The nanobody covers a mostly helical surface on a metal-sensitive transcriptional repressor, where arginines and glutamines stand beside low patches of glycine and alanine. All structures and binding effects here are computed predictions, not laboratory measurements.

Target sequence: MDHTMNENAETLENTNEACEHCTSKTKERSEKEYKDMINRLSRIEGQIRGIKGMVEKDVYCTDILVQVAAVNAALNSFNRVLLANHIKTCVTQDILNGKEETVDELVNTLKKLMK

Starting nanobody: QVQLVESGGGLVQPGGSLRLSCAASGFTFRISYMNWVRQPPGKGLEWVSGIQFGEDGRTYADSVEGRFTIIRDNDKKMVYLQMTSLKTEDTAVYYCAKDKYLDGDSEPFLEGLDSEGQGTQVTVSS

Backbone model:
Amino acid sequence: MDHTMNENAETLENTNEACEHCTSKTKERSEKEYKDMINRLSRIEGQIRGIKGMVEKDVYCTDILVQVAAVNAALNSFNRVLLANHIKTCVTQDILNGKEETVDELVNTLKKLMK
Amino acid sequence: QVQLVESGGGLVQPGGSLRLSCAASGFTFRISYMNWVRQPPGKGLEWVSGIQFGEDGRTYADSVEGRFTIIRDNDKKMVYLQMTSLKTEDTAVYYCAKDKYLDGDSEPFLEGLDSEGQGTQVTVSS
Repeated sequence: MDHTMNENAETLENTNEACEHCTSKTKERSEKEYKDMINRLSRIEGQIRGIKGMVEKDVYCTDILVQVAAVNAALNSFNRVLLANHIKTCVTQDILNGKEETVDELVNTLKKLMK
Repeated sequence: QVQLVESGGGLVQPGGSLRLSCAASGFTFRISYMNWVRQPPGKGLEWVSGIQFGEDGRTYADSVEGRFTIIRDNDKKMVYLQMTSLKTEDTAVYYCAKDKYLDGDSEPFLEGLDSEGQGTQVTVSS
């Protein structure tokens, strides 16, 4: 039972909340946010499996295209939630702690997403 | 006009089972993404399960996976939720909902679900 202290003592000296206080880019998430994100992705997964079934059953093309548009909208909605949560937590915290380079990082990320 | 009528709720003890039903009309049911959502007492809506086209398109929230099964009958325009191993945390009003995006609405999750029915109460209490 006492073995956990020695296994990574040098790498875990601040283990009780190390990820929260590190310079890591690990985002802290609430249980509710985690469940929402997973549920959104689970729905999208089901939509894609549904589209596959429509193709296999020769469903009319226009009906399939509408469902593909719905998947695109669901992914964009997920992206907006993920980004909003990131801005409200990690970006704000870094700015308050004097880490203003986070704004440039955010801008670069948005450039990649908006191509 | 979209109409969704839920039924099958009731009072059951923990570990019990219930089967919820949803009768749908007023839209192209066969291609719609159908969902169950629930509202626990004093809380907001939470998504429970969804089914797109066919059985392979079934999905579940982690909290109910392995205990709940969503079933779709396109001929009868019915969606069912078979619930087993019920817990007190499952107490809620359950709503059948369809994805509003197929009707041109833009929001594809809880805000974009069309839950027009009155719901059906499920109470799990010892």

Numbering runs sequentially along each chain rather than following an antibody scheme. Mutations are always in the binder, and each variant is compared with the parent sequence, the best design up to that point.

## Variant 1: positions 31 and 33

Ile31→Asn/Tyr33→Asn replaces an isoleucine lying against target Asp63 and a tyrosine resting on target Arg43 and Gln47. Predicted binding is weaker, so the parent stays. No reliable pose emerges, but two small amides probably cover less surface than the originals.

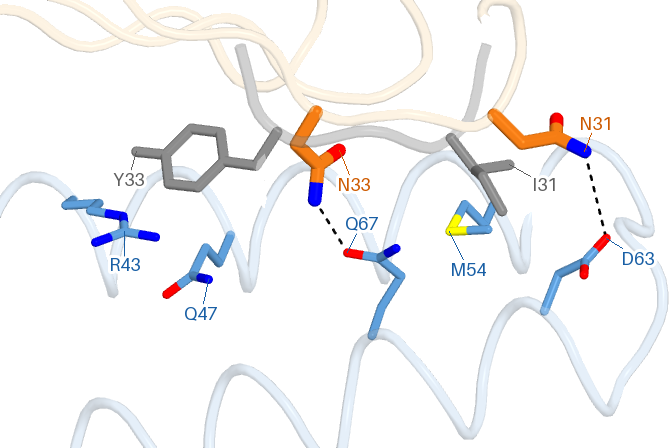
Ile31→Asn/Tyr33→Asn near target Arg43, Gln47 and Asp63, with old side chains gray, new ones orange and target residues blue. In every panel, a dashed line is a polar contact in that particular model; the discussion ignores those that don't recur across predictions.

## Variant 2: positions 53 and 101

Phe53→Tyr/Tyr101→Pro alters two rings: the first covers target Gly50, Gly53, Met54, Lys57 and Val59, the second target Ala69, Ala70 and Ala73. Predicted binding is about the same, and the parent is retained. Tyr53 keeps the phenylalanine's contacts. Pro101 makes no lasting contact, but binder Leu102 reaches target Ala69, perhaps compensating.

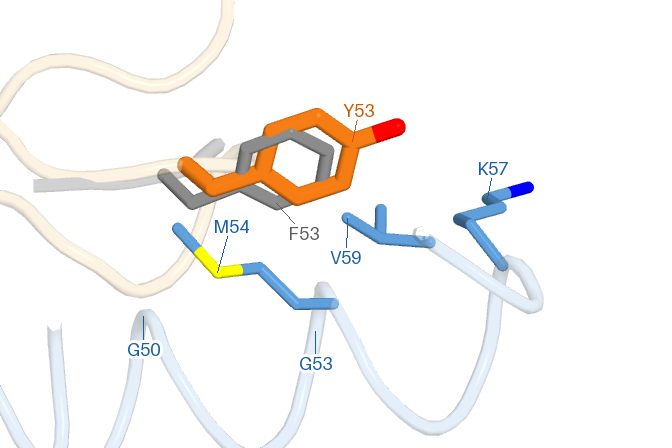
Phe53→Tyr beside target Gly50, Gly53, Met54, Lys57 and Val59.

## Variant 3: positions 57 and 109

Gly57→Leu/Phe109→Tyr enlarges a glycine that grazes target Gly46, Arg49 and Gly50, and a ring seated on target Asn39, Arg40 and Arg43. The pair is predicted to bind far worse and is dropped. There is no dependable pose to inspect, though either the leucine or the added hydroxyl could crowd the helix.

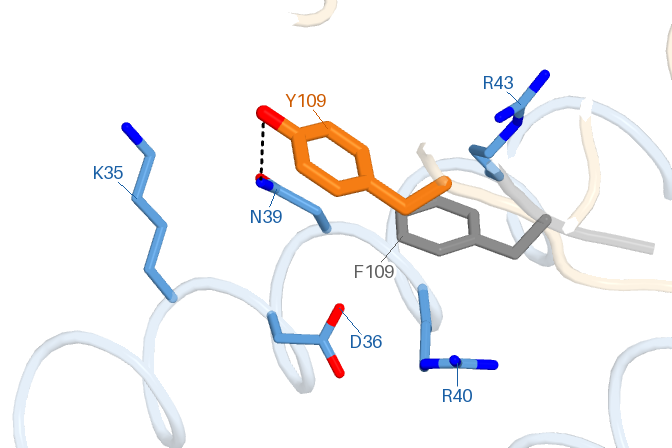
Phe109→Tyr near target Asn39, Arg40 and Arg43.

## Variant 4: positions 101 and 102

Tyr101→Leu/Leu102→Val shrinks the tyrosine on the target's alanine patch and a leucine that brushes target Val66. Predicted binding hardly moves, leaving the parent in place. Leu101 touches only target Ala70 and Val102 has no steady partner, suggesting that the tyrosine's wider coverage contributes little.

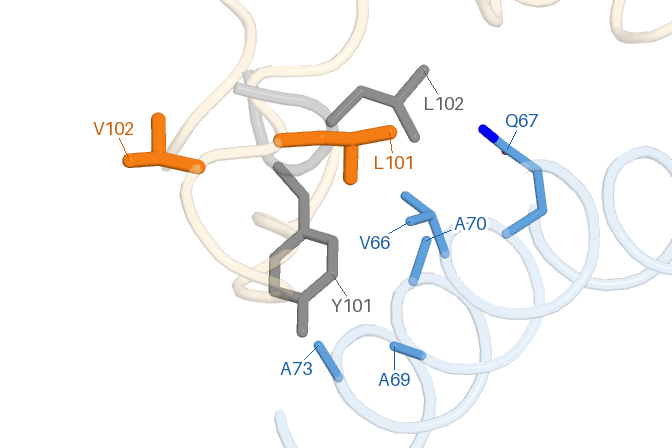
Tyr101→Leu/Leu102→Val by target Val66, Ala69, Ala70 and Ala73.

## Variant 5: positions 53 and 56

Phe53→Tyr/Asp56→Ser changes the ring over the target's glycines and an aspartate whose backbone hydrogen-bonds to target Arg49. This is expected to neither help nor hurt, and is not kept. The ring contacts and backbone bond survive, which may explain the tolerance. Ser56 adds a bond to the backbone of target Arg49 without evident net benefit.

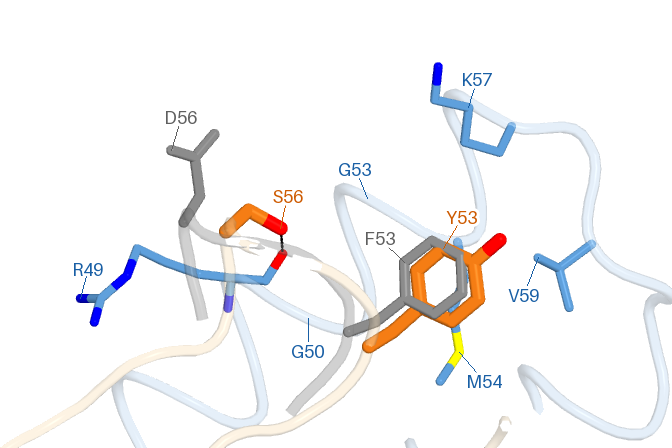
Phe53→Tyr/Asp56→Ser around target Arg49, Gly50 and Met54.

## Variant 6: positions 101 and 102

Tyr101→Pro/Leu102→Pro again replaces the residues facing the target's alanines and Val66. Predicted binding is stronger, and this becomes the parent sequence. Pro102 settles on target Ala69 and Ala70, while Pro101 has no stable contact. The binder also loses a hydrogen bond to target Gln67 and a salt bridge to target Arg80, so contacts alone do not explain the gain. The paired prolines may stiffen the loop in a useful shape.

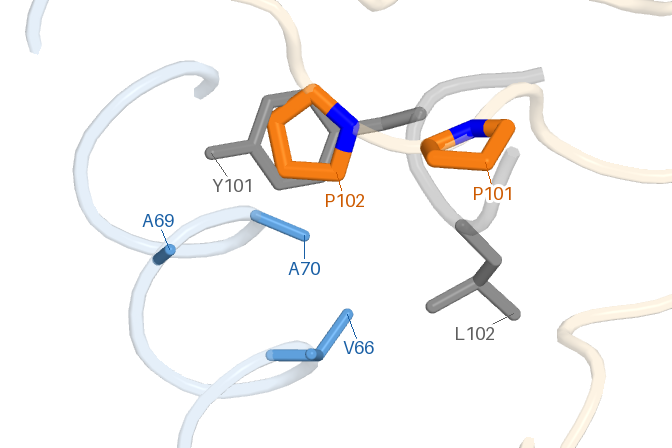
Tyr101→Pro/Leu102→Pro near target Val66, Ala69 and Ala70, with the old binder overlaid on the new pose.

## Variant 7: positions 31 and 52

Ile31→His/Gln52→Ser swaps the isoleucine on target Asp63 and a glutamine that contacts target Gln47, Gly50 and Met54 while hydrogen-bonding to Gln67. The combination is expected to hurt and is set aside. His31 hydrogen-bonds to target Asp63, but Ser52 scarcely reaches the surface and binder Phe53 loses part of its footprint. Serine may leave the site underfilled.

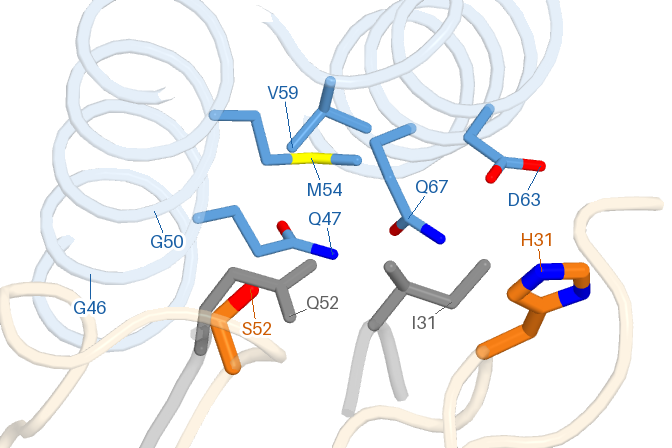
Ile31→His/Gln52→Ser among target Gln47, Gly50, Met54, Asp63 and Gln67.

## Variant 8: positions 58 and 109

Arg58→Val/Phe109→Thr replaces an arginine whose backbone bonds to target Arg49, and the ring on target Asn39, Arg40 and Arg43. Predicted binding is much weaker, and the parent stands. The pose is uncertain. Threonine plausibly cannot cover the arginine stems as a ring does, although the valine may share responsibility.

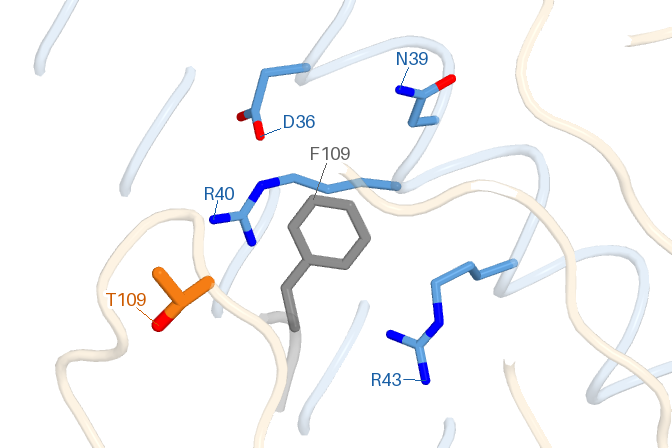
Phe109→Thr near target Asn39, Arg40 and Arg43, with the variant overlaid on the earlier design's pose.

## Variant 9: positions 52 and 99

Gln52→Ile/Asp99→Thr removes the amide bonded to target Gln67 and the carboxylate paired with target Arg43. This is predicted to diminish binding sharply, so neither mutation is kept. No trustworthy pose results. Leaving Arg43 without its counter-charge is a likely cost, but the branched isoleucine may also fit poorly.

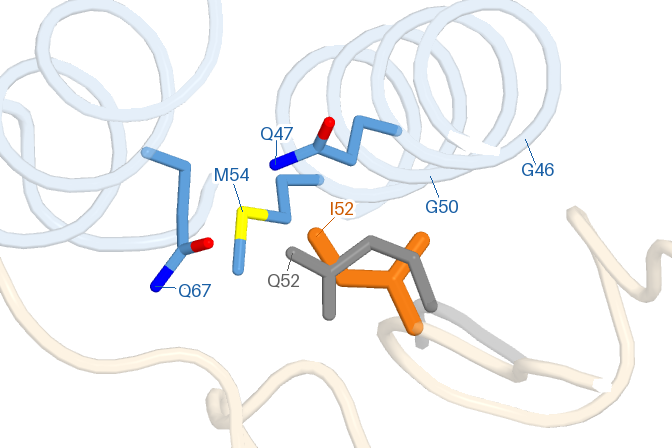
Gln52→Ile beside target Gln47, Gly50, Met54 and Gln67.

## Variant 10: positions 53 and 109

Phe53→Trp/Phe109→Gln enlarges the ring on the target's glycine patch and makes the residue on target Asn39, Arg40 and Arg43 polar. The variant is predicted to bind worse and is discarded. Trp53 loses target Gly50 and Lys57, Gln109 finds no steady contact, and binder Asp56 approaches the like-charged target Glu56. These costs apparently outweigh a new salt bridge from binder Arg30 to target Asp63.

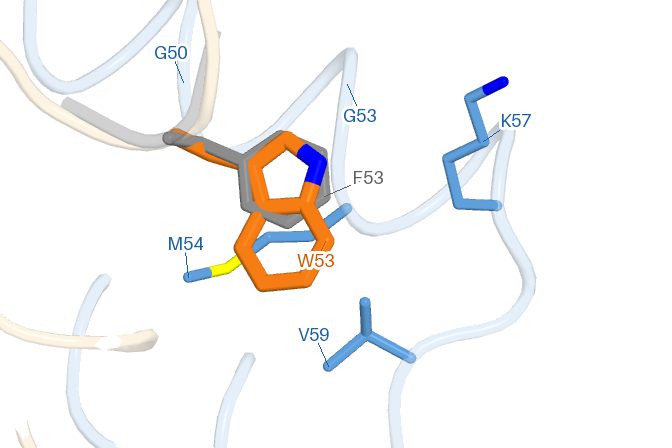
Phe53→Trp with target Gly50, Gly53, Met54, Lys57 and Val59.

## Variant 11: position 53

Phe53→Leu alone replaces the ring spanning target Gly50, Gly53, Met54, Lys57 and Val59. Predicted binding is weaker, so phenylalanine stays. Leucine retains only target Met54. Glycines leave the helix backbone exposed, and a flat ring probably lies against it better than a branched chain can.

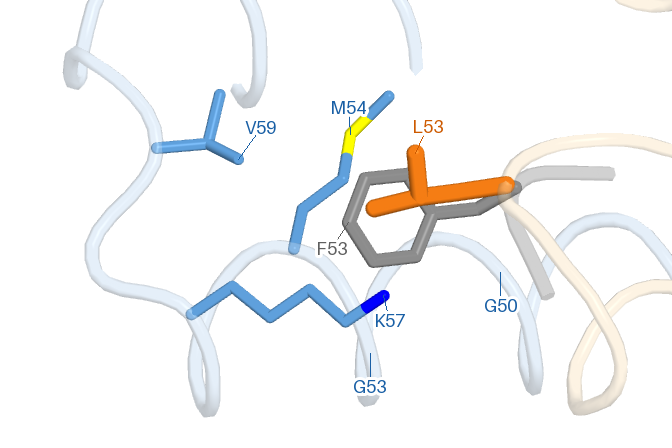
Phe53→Leu over target Gly50, Gly53 and Met54.

## Variant 12: positions 33 and 102

Tyr33→Phe/Pro102→Leu changes a tyrosine hydrogen-bonded to the backbone of target Arg43 and the proline on target Ala69 and Ala70. Together they are predicted to boost binding, and both are carried forward. Phe33 loses the bond but still rests on target Arg43 and Gln47, and the restored Leu102 touches target Ala69. Binder Thr59 gains a hydrogen bond to the backbone of target Ser42. Removing the hydroxyl may let the interface settle, though neither mutation is tested alone.

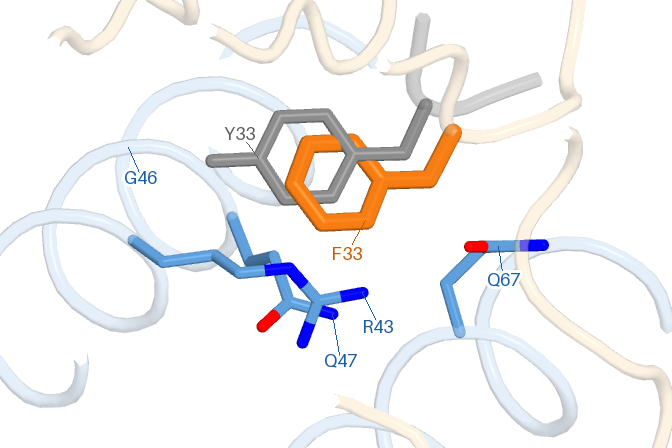
Tyr33→Phe near target Arg43, Gly46, Gln47 and Gln67.

## Variant 13: position 52

Gln52→Leu replaces a glutamine that now contacts target Gln47, Gly50 and Gln67, hydrogen-bonding to the last. The mutation is expected to help and joins the parent sequence. Leucine gives up the bond, keeps all three neighbors and adds target Met54. A nonpolar chain likely suits the methionine and costs less to bury than an amide.

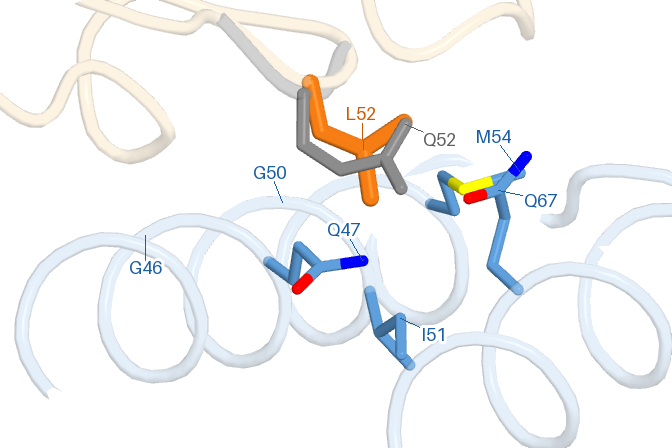
Gln52→Leu among target Gln47, Gly50, Met54 and Gln67.

## Variant 14: positions 31 and 52

Ile31→Lys/Leu52→Thr replaces two hydrophobic residues that both touch target Met54, the isoleucine also lying on Asp63. Predicted binding is far weaker, and the parent is unchanged. Lys31 forms a salt bridge with target Asp63, but Thr52 reaches only target Gly50, and binder Phe53 slips off both target glycines. One charge pair seems unable to repay so much lost packing.

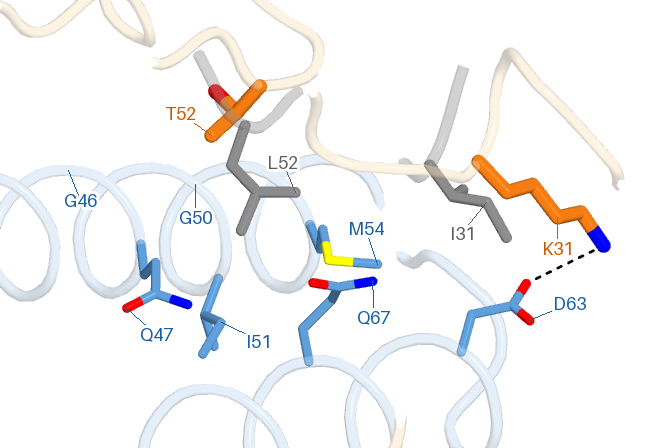
Ile31→Lys/Leu52→Thr around target Gly50, Met54, Asp63 and Gln67.

## Variant 15: positions 53 and 113

Phe53→Leu/Leu113→Tyr changes the ring on the target's glycine patch and a leucine that skims target Arg43. This variant is predicted to bind worse and is not adopted. Leu53 misses target Gly50 and Val59, Tyr113 has no consistent partner, and binder Pro108 and Phe109 lose contacts. Given variant 11, the missing ring is probably part of the cause.

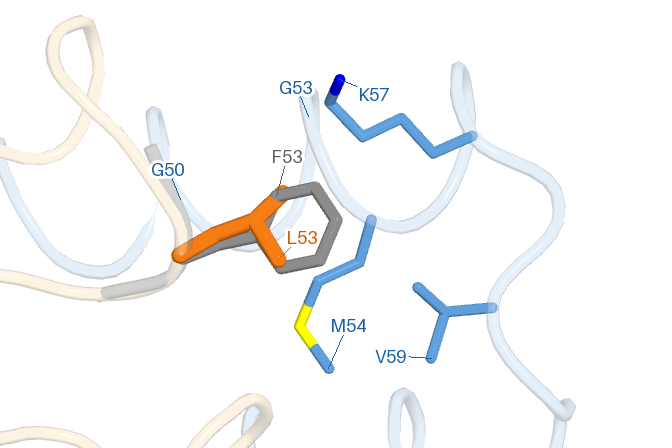
Phe53→Leu beside target Gly50, Gly53, Met54, Lys57 and Val59.

## Variant 16: positions 59 and 109

Thr59→Tyr/Phe109→Ile replaces a threonine tucked against target Ser42, Arg43 and Gly46, and the ring on target Asn39, Arg40 and Arg43. The pair is expected to hurt greatly, so the parent remains. Without a reliable pose the cause is unclear: tyrosine may be too large so near the helix, or isoleucine a poor substitute for the ring.

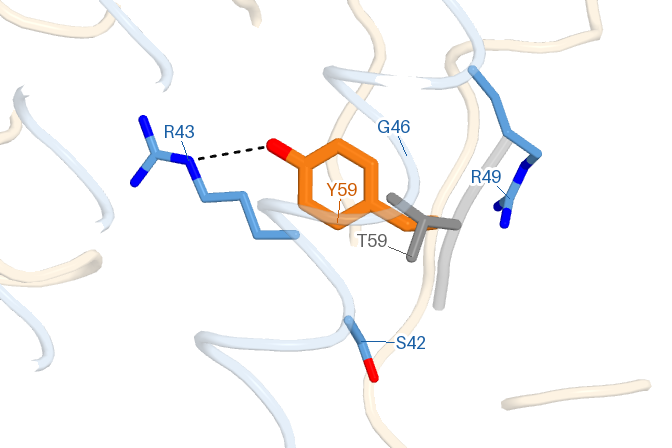
Thr59→Tyr near target Ser42, Arg43, Gly46 and Arg49.

## The resulting design

The best design is variant 13, which carries Tyr33→Phe/Gln52→Leu/Tyr101→Pro relative to the start. It is predicted to bind far better than the starting nanobody, with moderate confidence in the modelled interface.

Final sequence: QVQLVESGGGLVQPGGSLRLSCAASGFTFRISFMNWVRQPPGKGLEWVSGILFGEDGRTYADSVEGRFTIIRDNDKKMVYLQMTSLKTEDTAVYYCAKDKPLDGDSEPFLEGLDSEGQGTQVTVSS

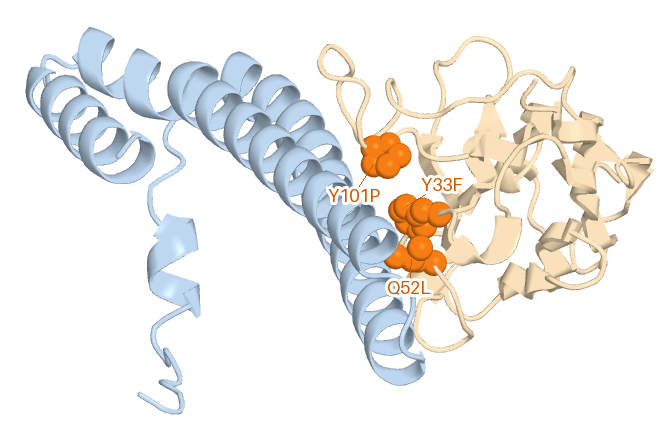
The final complex, with the target pale blue, the binder pale orange and side chains that differ from the start as orange spheres.

The predictions favor close hydrophobic packing along the target's helices. On the binder, that means leucine at 52 and isoleucine at 31 around target Met54, with phenylalanine or tyrosine at 53 over the glycines. Around target Arg43, the favored design has binder Phe33, Trp47 and Phe109, a compact Thr59 and the counter-charge of Asp99, though their individual contributions are not isolated. Binder positions 101 and 102 accept several nonpolar side chains, including proline.

The changes to avoid, by these predictions, are losing the ring at 53, putting short polar residues at 52, and trading packing for a hydrogen bond or salt bridge. Phe109 is also best left alone, since every variant replacing it has weaker predicted binding, although each carries a second mutation.